The target is a DUF4136 domain-containing protein from Opitutaceae.

Target sequence: MRLLLLIVSLASLTACSSTDIRRDPATDLNQFKRFYVETRINDNHATDAVIAAELRSLGFEATHGHLTMIPDDIDVLITYDARWTWDFRSYLINLEITAQHPRTLKLIATGNAHHPGITKKEPAKMVRAIFKKFFKQT

Starting minibinder sequence: MTVLEVLEEMWKNAKTERELRVYYEAARLLAYARLKYGRDKPLSVDDLKEVMVERFKEGKDPDDEGITEEELLEVFERARRAAQ

Here is the predicted structure of the unmutated complex.
Amino acid sequence: MRLLLLIVSLASLTACSSTDIRRDPATDLNQFKRFYVETRINDNHATDAVIAAELRSLGFEATHGHLTMIPDDIDVLITYDARWTWDFRSYLINLEITAQHPRTLKLIATGNAHHPGITKKEPAKMVRAIFKKFFKQT
Amino acid sequence: MTVLEVLEEMWKNAKTERELRVYYEAARLLAYARLKYGRDKPLSVDDLKEVMVERFKEGKDPDDEGITEEELLEVFERARRAAQ
């Protein structure tokens, strides 16, 4: 009983932030080179640019913009959903990133990073948390 | 002007939030259709309906919530006429 209580207590201490991922086990994202991050029309925080910059920092070619501007030779389409809240400034509390084949829209990977507003984390760190799992080799 | 160029102009000149969302989603769907079927294929109404079914089968798209097939088809037809 005491050991189980200790395990539950330790799990509670780590429940404030989470990163969950699902990916197609048949597809290794590391095999792709060119990514396009689709801008959400109502995004006032340039989240697409942050995502593209993190992909470039990992060594990929990444551009971003509206889907109507997508280059012909894109390997992976990236979409996202970002939820912001207000506490004297905007803070990102939830980020979902989805990677799809651009022509079939078949899912390659989806990931979600949740960070409730107790500690204000940089958006780039939330993107990196998702991409660490997206590109983890096994 | 191409149909896609007309849709982009309609979206950029939208006067209400509803118009912006509808015109933008129409442009997105046309962009998806051209990726799927190729840039040079003339797209039929049935091709666009197929893309809409695929998009809505996956559930939510936050940018197109509440947009109907009828609204999108009307915008496509309007843009096709303007492109001639």
């Amino acid at each position: 009983m005491r050991l189980l209580l200790l395990i539950v207590s330790l799990a509670s201490l780590t429940a404030c932030s989470s990163t969950d991922i699902r990916r197609d086990p048949a597809t290794d994202l590391n095999q792709f080179k060119r990514f396009y991050v689709e801008t959400r029309i109502n995004d006032n925080h340039a989240t697409d640019a942050v995502i593209a910059a993190e992909l470039r920092s990992l060594g990929f070619e990444a551009t971003h913009g509206h889907l109507t501007m997508i280059p012909d030779d894109i390997d992976v389409l990236i979409t996202y959903d970002a939820r912001w809240t207000w506490d004297f400034r905007s803070y990102l509390i939830n980020l979902e990133i989805t990677a799809q084949h651009p022509r079939t829209l078949k899912l390659i990977a989806t990931g979600n990073a949740h960070h409730p507003g107790i500690t204000k984390k940089e958006p780039a760190k939330m993107v990196r948390a998702i991409f660490k799992k997206f590109f983890k080799q096994t | 002007m191409t149909v896609l160029e007309v849709l982009e102009e309609m979206w950029k000149n939208a006067k209400t939030e509803r118009e912006l969302r509808v015109y933008y989603e129409a442009a997105r769907l046309l962009a998806y259709a051209r990726l799927k079927y190729g840039r040079d294929k003339p797209l039929s109404v049935d091709d666009l309906k197929e893309v809409m079914v695929e998009r809505f089968k996956e559930g939510k798209d936050p940018d197109d919530e509440g947009i109907t097939e009828e609204e999108l088809l009307e915008v496509f037809e309007r843009a096709r006429r303007a492109a001639q």

Every structure and outcome here is a computed prediction, and none comes from an experiment.

Would lysine in place of the binder's Glu8 and leucine in place of Lys36 be worth keeping? No, predicted binding declines sharply. Glu8 hydrogen-bonds to the target's Thr68, and Lys36 grazes its Arg103. The mutant has no reliable pose, so neither swap can be singled out.

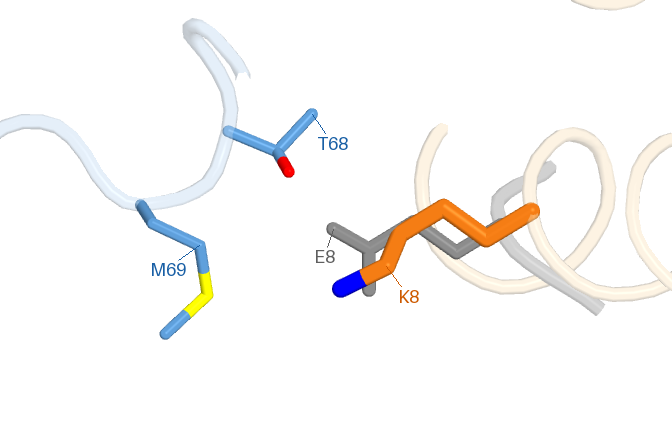
Lysine in place of Glu8 near Thr68 and Met69, with the old side chain gray, the new one orange and target residues blue. In every panel, a dashed line is a polar contact in that particular model; a bond that most other predictions lack is treated as absent in the text.

Are valine in place of Leu4 and glutamate in place of Asp63 likely to hurt the interaction? No, it probably stays about the same. Valine rests on the target's Thr68 as leucine does. Glu63 loses the aspartate's salt bridge to the target's Arg40, suggesting that this pairing is dispensable. Neither swap is kept.

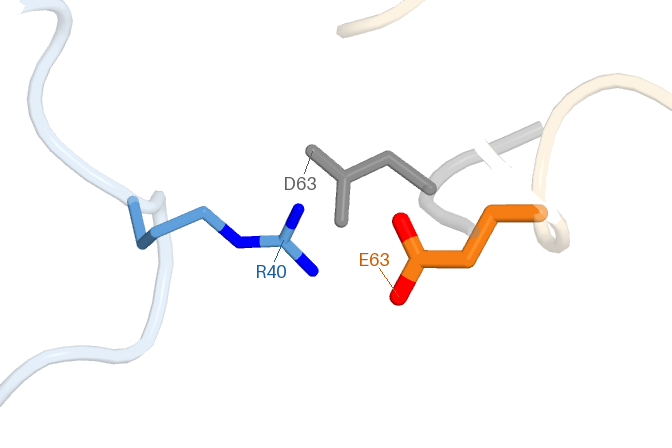
Glutamate in place of Asp63 near the target's Arg40, with the old binder laid onto the new pose.

Say we put arginine in place of Lys36: gain, loss or no real change? A predicted gain, and this becomes the working design. Where lysine only brushes the target's Arg103, arginine lies against it and hydrogen-bonds to its backbone, probably helped by its longer reach and flat tip. Elsewhere, the binder's Tyr24 and Ala27 settle on the target's Leu67, while hydrogen bonds to its Thr68 and His66 disappear.

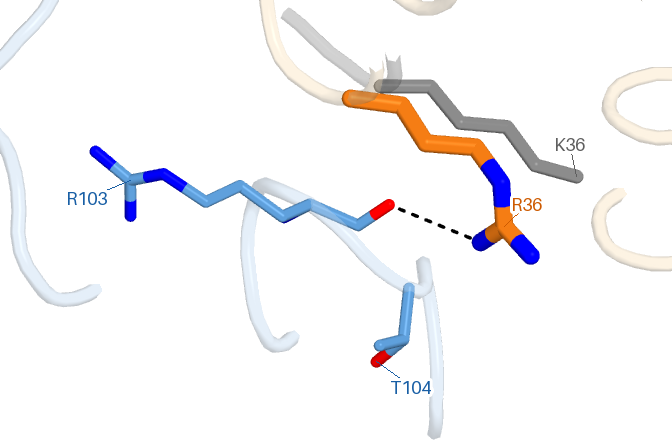
Arginine in place of Lys36, beside the target's Arg103 and Thr104.

Would methionine in place of Arg55 and alanine in place of Lys60 be worth adopting? Not especially, as predicted binding barely changes. Either side chain at 55 only skims the target's Leu105, and position 60 has no lasting contact before or after. The working design stands.

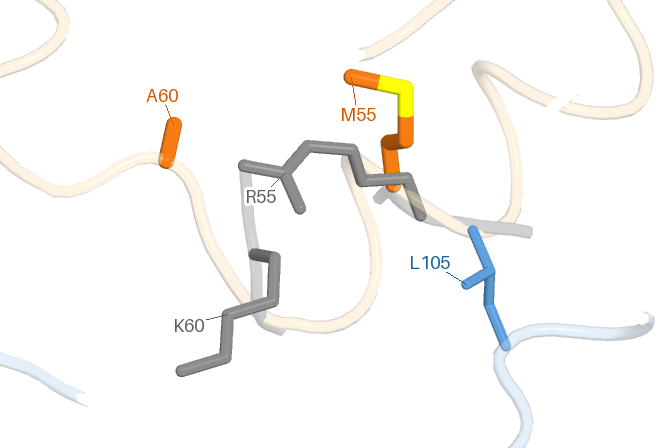
Methionine in place of Arg55 and alanine in place of Lys60, with the target's Leu105 and the old binder laid onto the new pose.

Are isoleucine in place of Val51 and alanine in place of Lys60 likely to hurt? Yes, modelled binding weakens, and both are dropped. Ala60 again makes no steady contact, and it was tolerated in the previous mutant, so suspicion falls on Ile51. That residue loses valine's faint touch on the target's Leu105, though this hardly explains the decline.

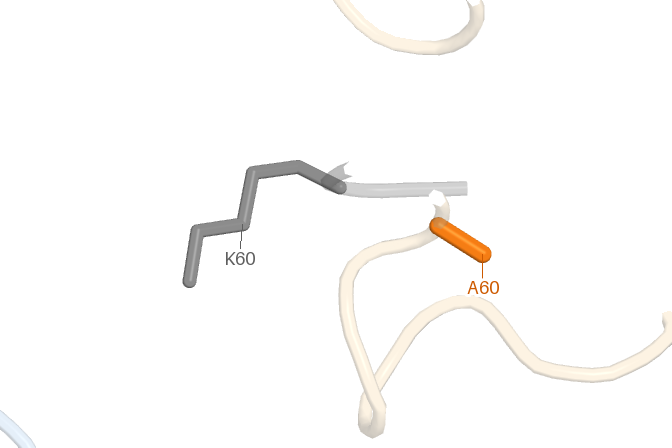
Alanine in place of Lys60, with the old binder laid onto the new pose and no target residue close enough to draw.

Say we engineer proline in place of Glu17, methionine in place of Arg55 and alanine in place of Glu58: what happens? A gain is predicted, and all three enter the working design. The contacts do not explain it. Position 17 stays off the target, 55 still grazes the target's Leu105, and 58 still grazes its Gln100 and Leu105. Proline may steady the start of the second helix, but no swap is isolated.

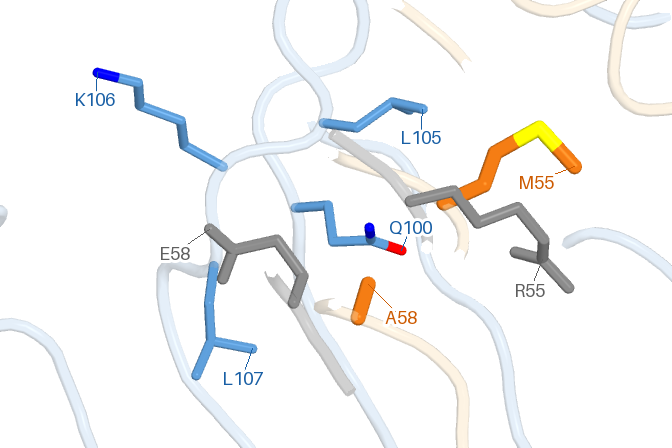
Alanine in place of Glu58 and methionine in place of Arg55, near the target's Gln100 and Leu105.

Would glutamate in place of Tyr32, arginine in place of Leu35 and glutamate in place of Pro62 be worth keeping? No, predicted binding falls steeply, and no dependable pose emerges. In the working design, Tyr32 hydrogen-bonds to the target's Glu38 and covers its Ile70, Leu77 and Leu105. Leu35 also meets that Ile70, while Pro62 has no steady partner. Charges probably suit this greasy patch poorly, especially an acid near the target's Glu38.

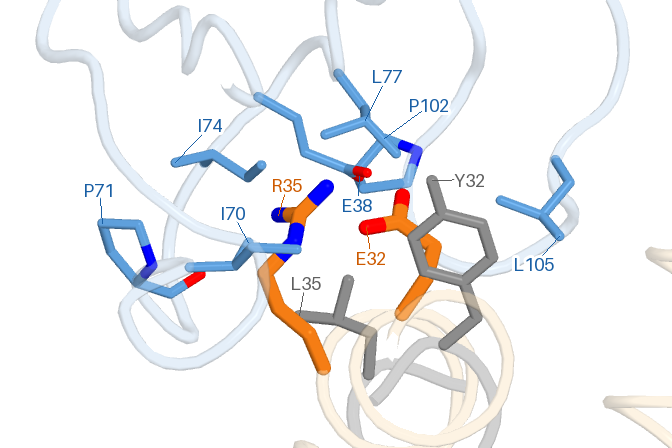
Glutamate in place of Tyr32 and arginine in place of Leu35, laid onto the earlier pose near the target's Glu38, Ile70 and Leu105.

Are leucine in place of Tyr32 and leucine in place of Pro62 likely to hurt? No, they are predicted to help, and both join the working design. Leu32 gives up the hydrogen bond to the target's Glu38 and nestles against its Leu67 and Leu105. Meanwhile the binder's Glu8 and Trp11 engage the target's Thr68, and Trp11 regains its His66. A compact nonpolar side chain at 32 may seat the binder better, although Leu62, which like proline stays off the target, could also contribute.

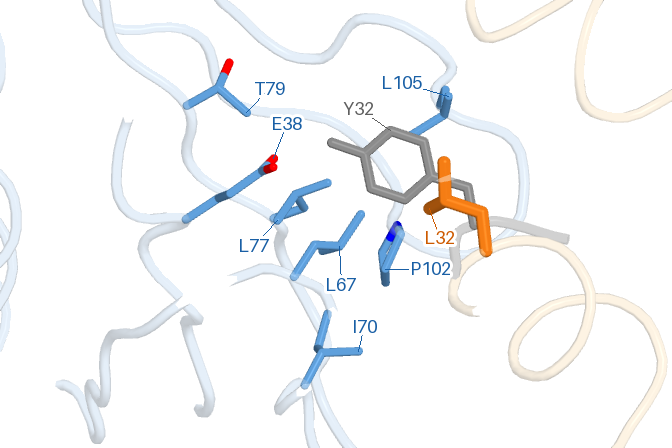
Leucine in place of Tyr32, among the target's Glu38, Leu67, Ile70 and Leu105.

Say we put isoleucine in place of Ala27 and histidine in place of Leu35: gain or loss? A predicted loss, so the working design stays. Position 27 still just brushes the target's Thr68. His35 keeps leucine's contacts with the target's Ile70, Asp72, Pro102 and Arg103, including a backbone hydrogen bond to Arg103. However, the binder's Glu8 and Trp11 lose their hold, hinting that the new side chains shift the first helix away.

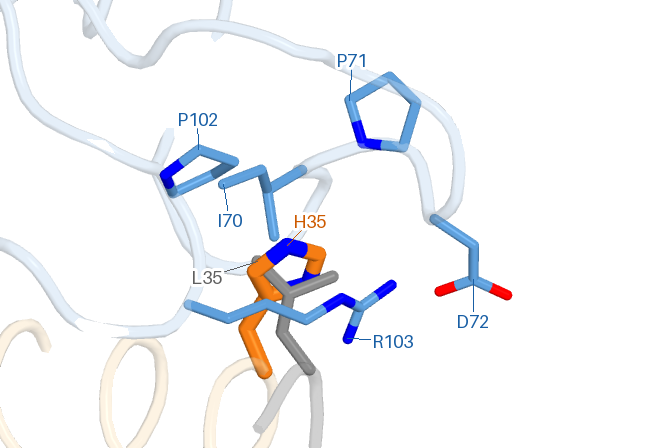
Histidine in place of Leu35, near the target's Ile70, Asp72, Pro102 and Arg103.

Would glutamine in place of Glu8 and histidine in place of Arg36 be worth adopting? No, predicted binding declines greatly. Gln8 preserves the hydrogen bond to the target's Thr68. His36 bonds to the backbone of the target's Arg103, which arginine by now only grazes, and leans on its Thr104. Elsewhere, the binder's Trp11, Tyr24 and Leu35 lose contacts with the target's Thr68, Leu67 and Asp72, respectively. Those losses may matter, but the contacts leave the size of the drop unexplained.

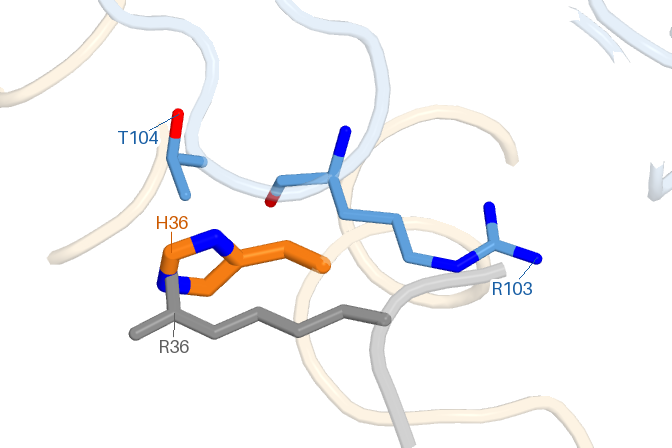
Histidine in place of Arg36, beside the target's Arg103 and Thr104.

Are arginine in place of Tyr24, phenylalanine in place of Leu32 and tryptophan in place of Leu35 likely to hurt? Yes, the prediction is much worse, with no trustworthy pose. Tyr24 ordinarily rests on the target's Ile41 and His66 and hydrogen-bonds to its Glu38 and Leu67 backbone, a combination arginine may struggle to reproduce. Large rings could also crowd the leucines' sites on the target's Leu67 and Ile70. The mutant is set aside.

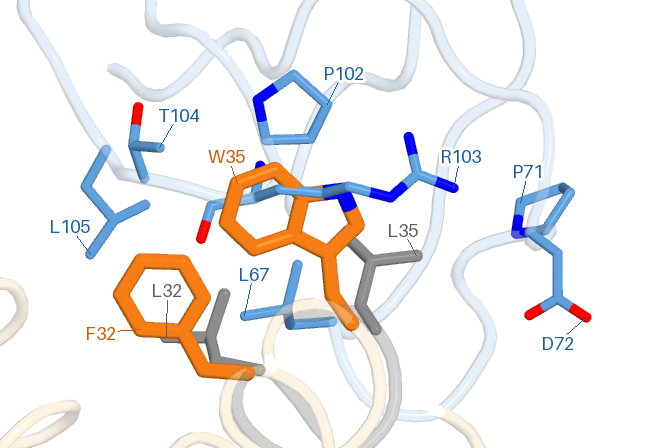
Tryptophan in place of Leu35 and phenylalanine in place of Leu32, laid onto the earlier pose near the target's Leu67, Pro102 and Leu105.

Say we engineer phenylalanine in place of both Ala31 and Leu35: gain or loss? A loss is predicted, and neither is kept. Phe31 extends alanine's contact with the target's Thr68 to its Leu67 and Ile70, and Phe35 adds its Pro71. Yet the binder's Leu4 and Glu8 leave that Thr68, and Trp11 leaves the target's His66. Extra bulk on the second helix may prop the first away.

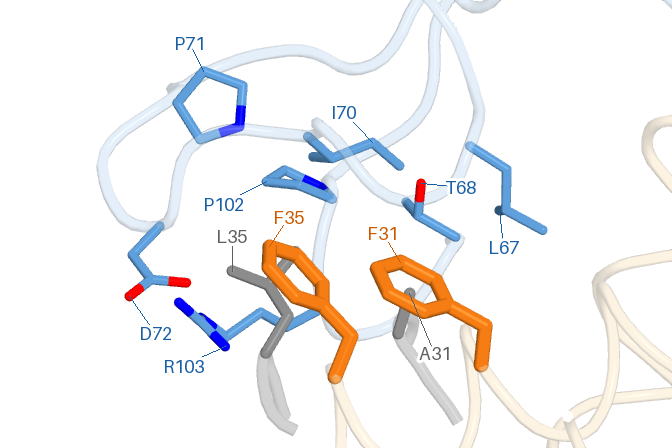
Phenylalanine in place of Ala31 and Leu35, near the target's Leu67, Thr68, Ile70 and Pro71.

Would phenylalanine in place of Trp11, isoleucine in place of Tyr24 and isoleucine in place of Leu35 be worth keeping? No, computed binding drops a long way. Phe11 loses tryptophan's contacts with the target's His66 and Thr68. Ile24 retains only the target's Ile41, having no hydroxyl for tyrosine's hydrogen bonds, and Ile35 loses the target's Asp72. Shrinking the aromatic residues probably costs most, though the swaps are not separated.

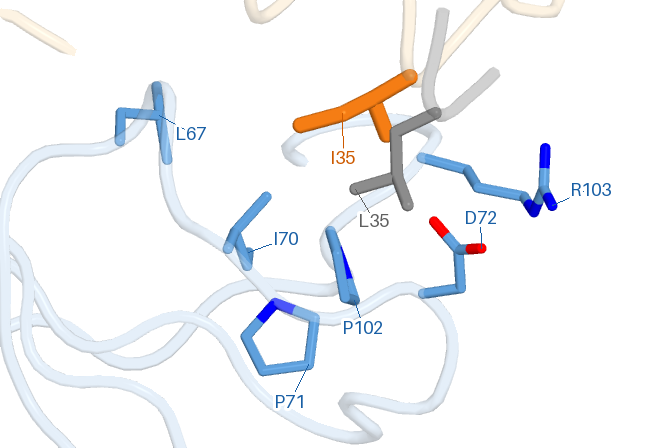
Isoleucine in place of Leu35, near the target's Ile70, Asp72, Pro102 and Arg103.

Are asparagine in place of Ala27, isoleucine in place of Arg28 and methionine in place of Leu35 likely to hurt? Yes, modelled binding suffers heavily, and the pose becomes uncertain. Arg28 lies on the target's Leu67 and forms a salt bridge with its Glu38, which isoleucine cannot do. That is a plausible cause, but the swaps near the target's Thr68 and Ile70 may share the blame. All are discarded.

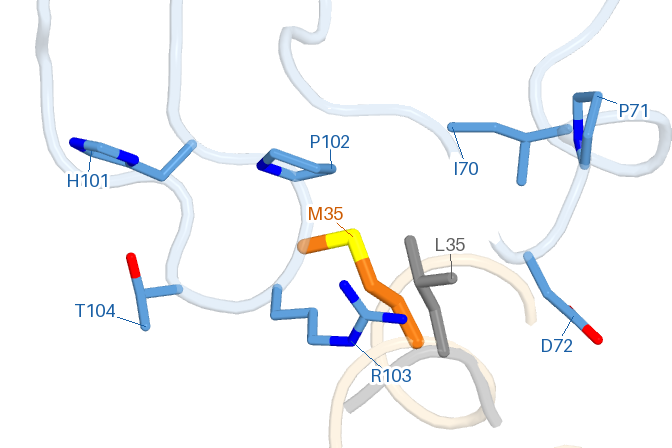
Methionine in place of Leu35, laid onto the earlier pose near the target's Ile70, Asp72 and Pro102.

Say we put lysine in place of Arg21: gain or loss? No real change is predicted, so arginine stays. Arg21 sits close to the like charge of the target's Arg40, whereas lysine just brushes its Ile41. Neither that apparent relief nor a new salt bridge from the binder's Lys60 to the target's Glu96 brings a clear benefit.

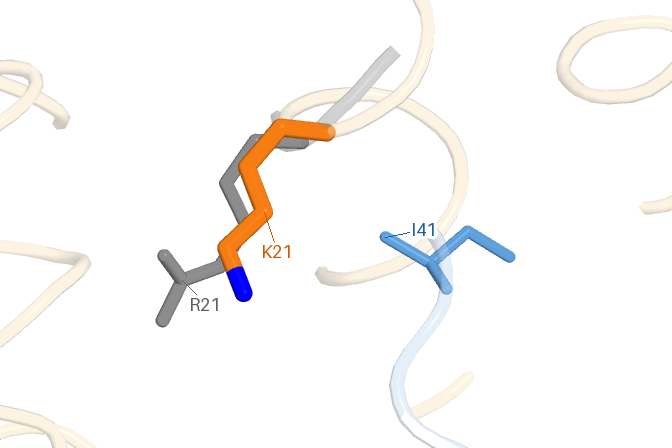
Lysine in place of Arg21, beside the target's Ile41.

Would valine in place of Leu20 and alanine in place of Phe56 be worth adopting? Yes, predicted binding improves, and both are kept. Valine only grazes the target's Ile41, where leucine presses against it, and position 56 has no steady target contact either way. The contacts do not account for this gain.

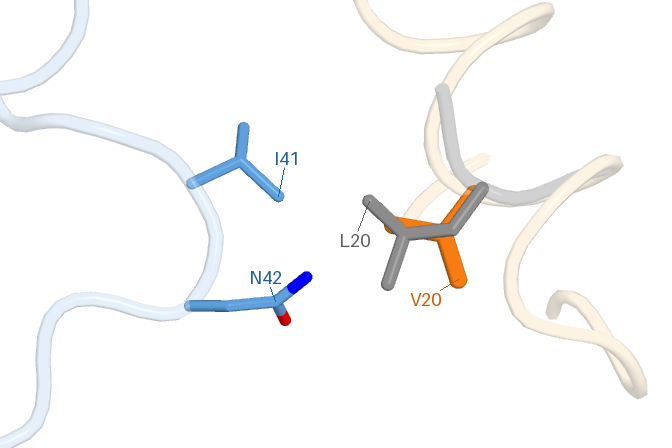
Valine in place of Leu20, near the target's Ile41 and Asn42.

This last mutant is the best overall, predicted to bind far better than the start and with a confidently modelled interface. It carries forward Pro17, Val20, Leu32, Arg36, Met55, Ala56, Ala58 and Leu62.

Final sequence: MTVLEVLEEMWKNAKTPREVRVYYEAARLLALARLRYGRDKPLSVDDLKEVMVEMAKAGKDLDDEGITEEELLEVFERARRAAQ

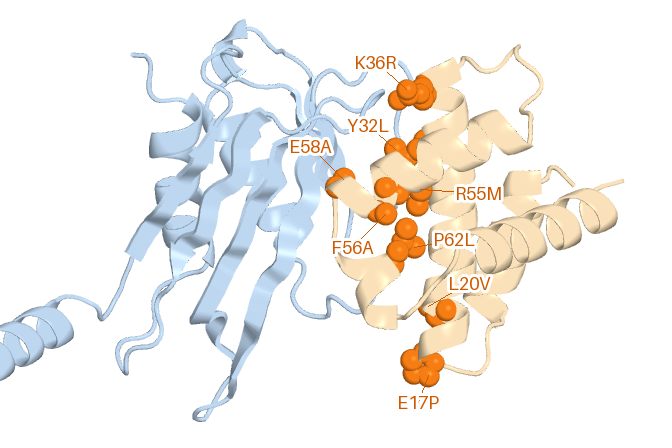
The final complex, with the target pale blue, the binder pale orange and side chains that differ from the start as orange spheres.

The predictions favor a binder whose second helix lays moderately sized nonpolar side chains on the target's exposed loops: Leu32 on the target's Leu67 and Leu105, and Leu35 on its Ile70. Around them, the binder's Tyr24 supplies both a ring and hydrogen bonds, Arg28 pairs with the target's Glu38, and Arg36 reaches the backbone of its Arg103. The binder's Arg39 and Asp61 meet opposite charges on the target's Asp72 and Arg40. On the first helix, Leu4, Glu8 and the broad ring of Trp11 cover the target's Thr68 and His66.

The predictions disfavor charges or added bulk at binder positions 32 and 35, enlarging Ala27 or Ala31, and replacing Trp11, Tyr24 or Arg28, although all these warnings come from combined swaps. Extra contact at one spot can accompany weaker predicted binding when the first helix loses its hold.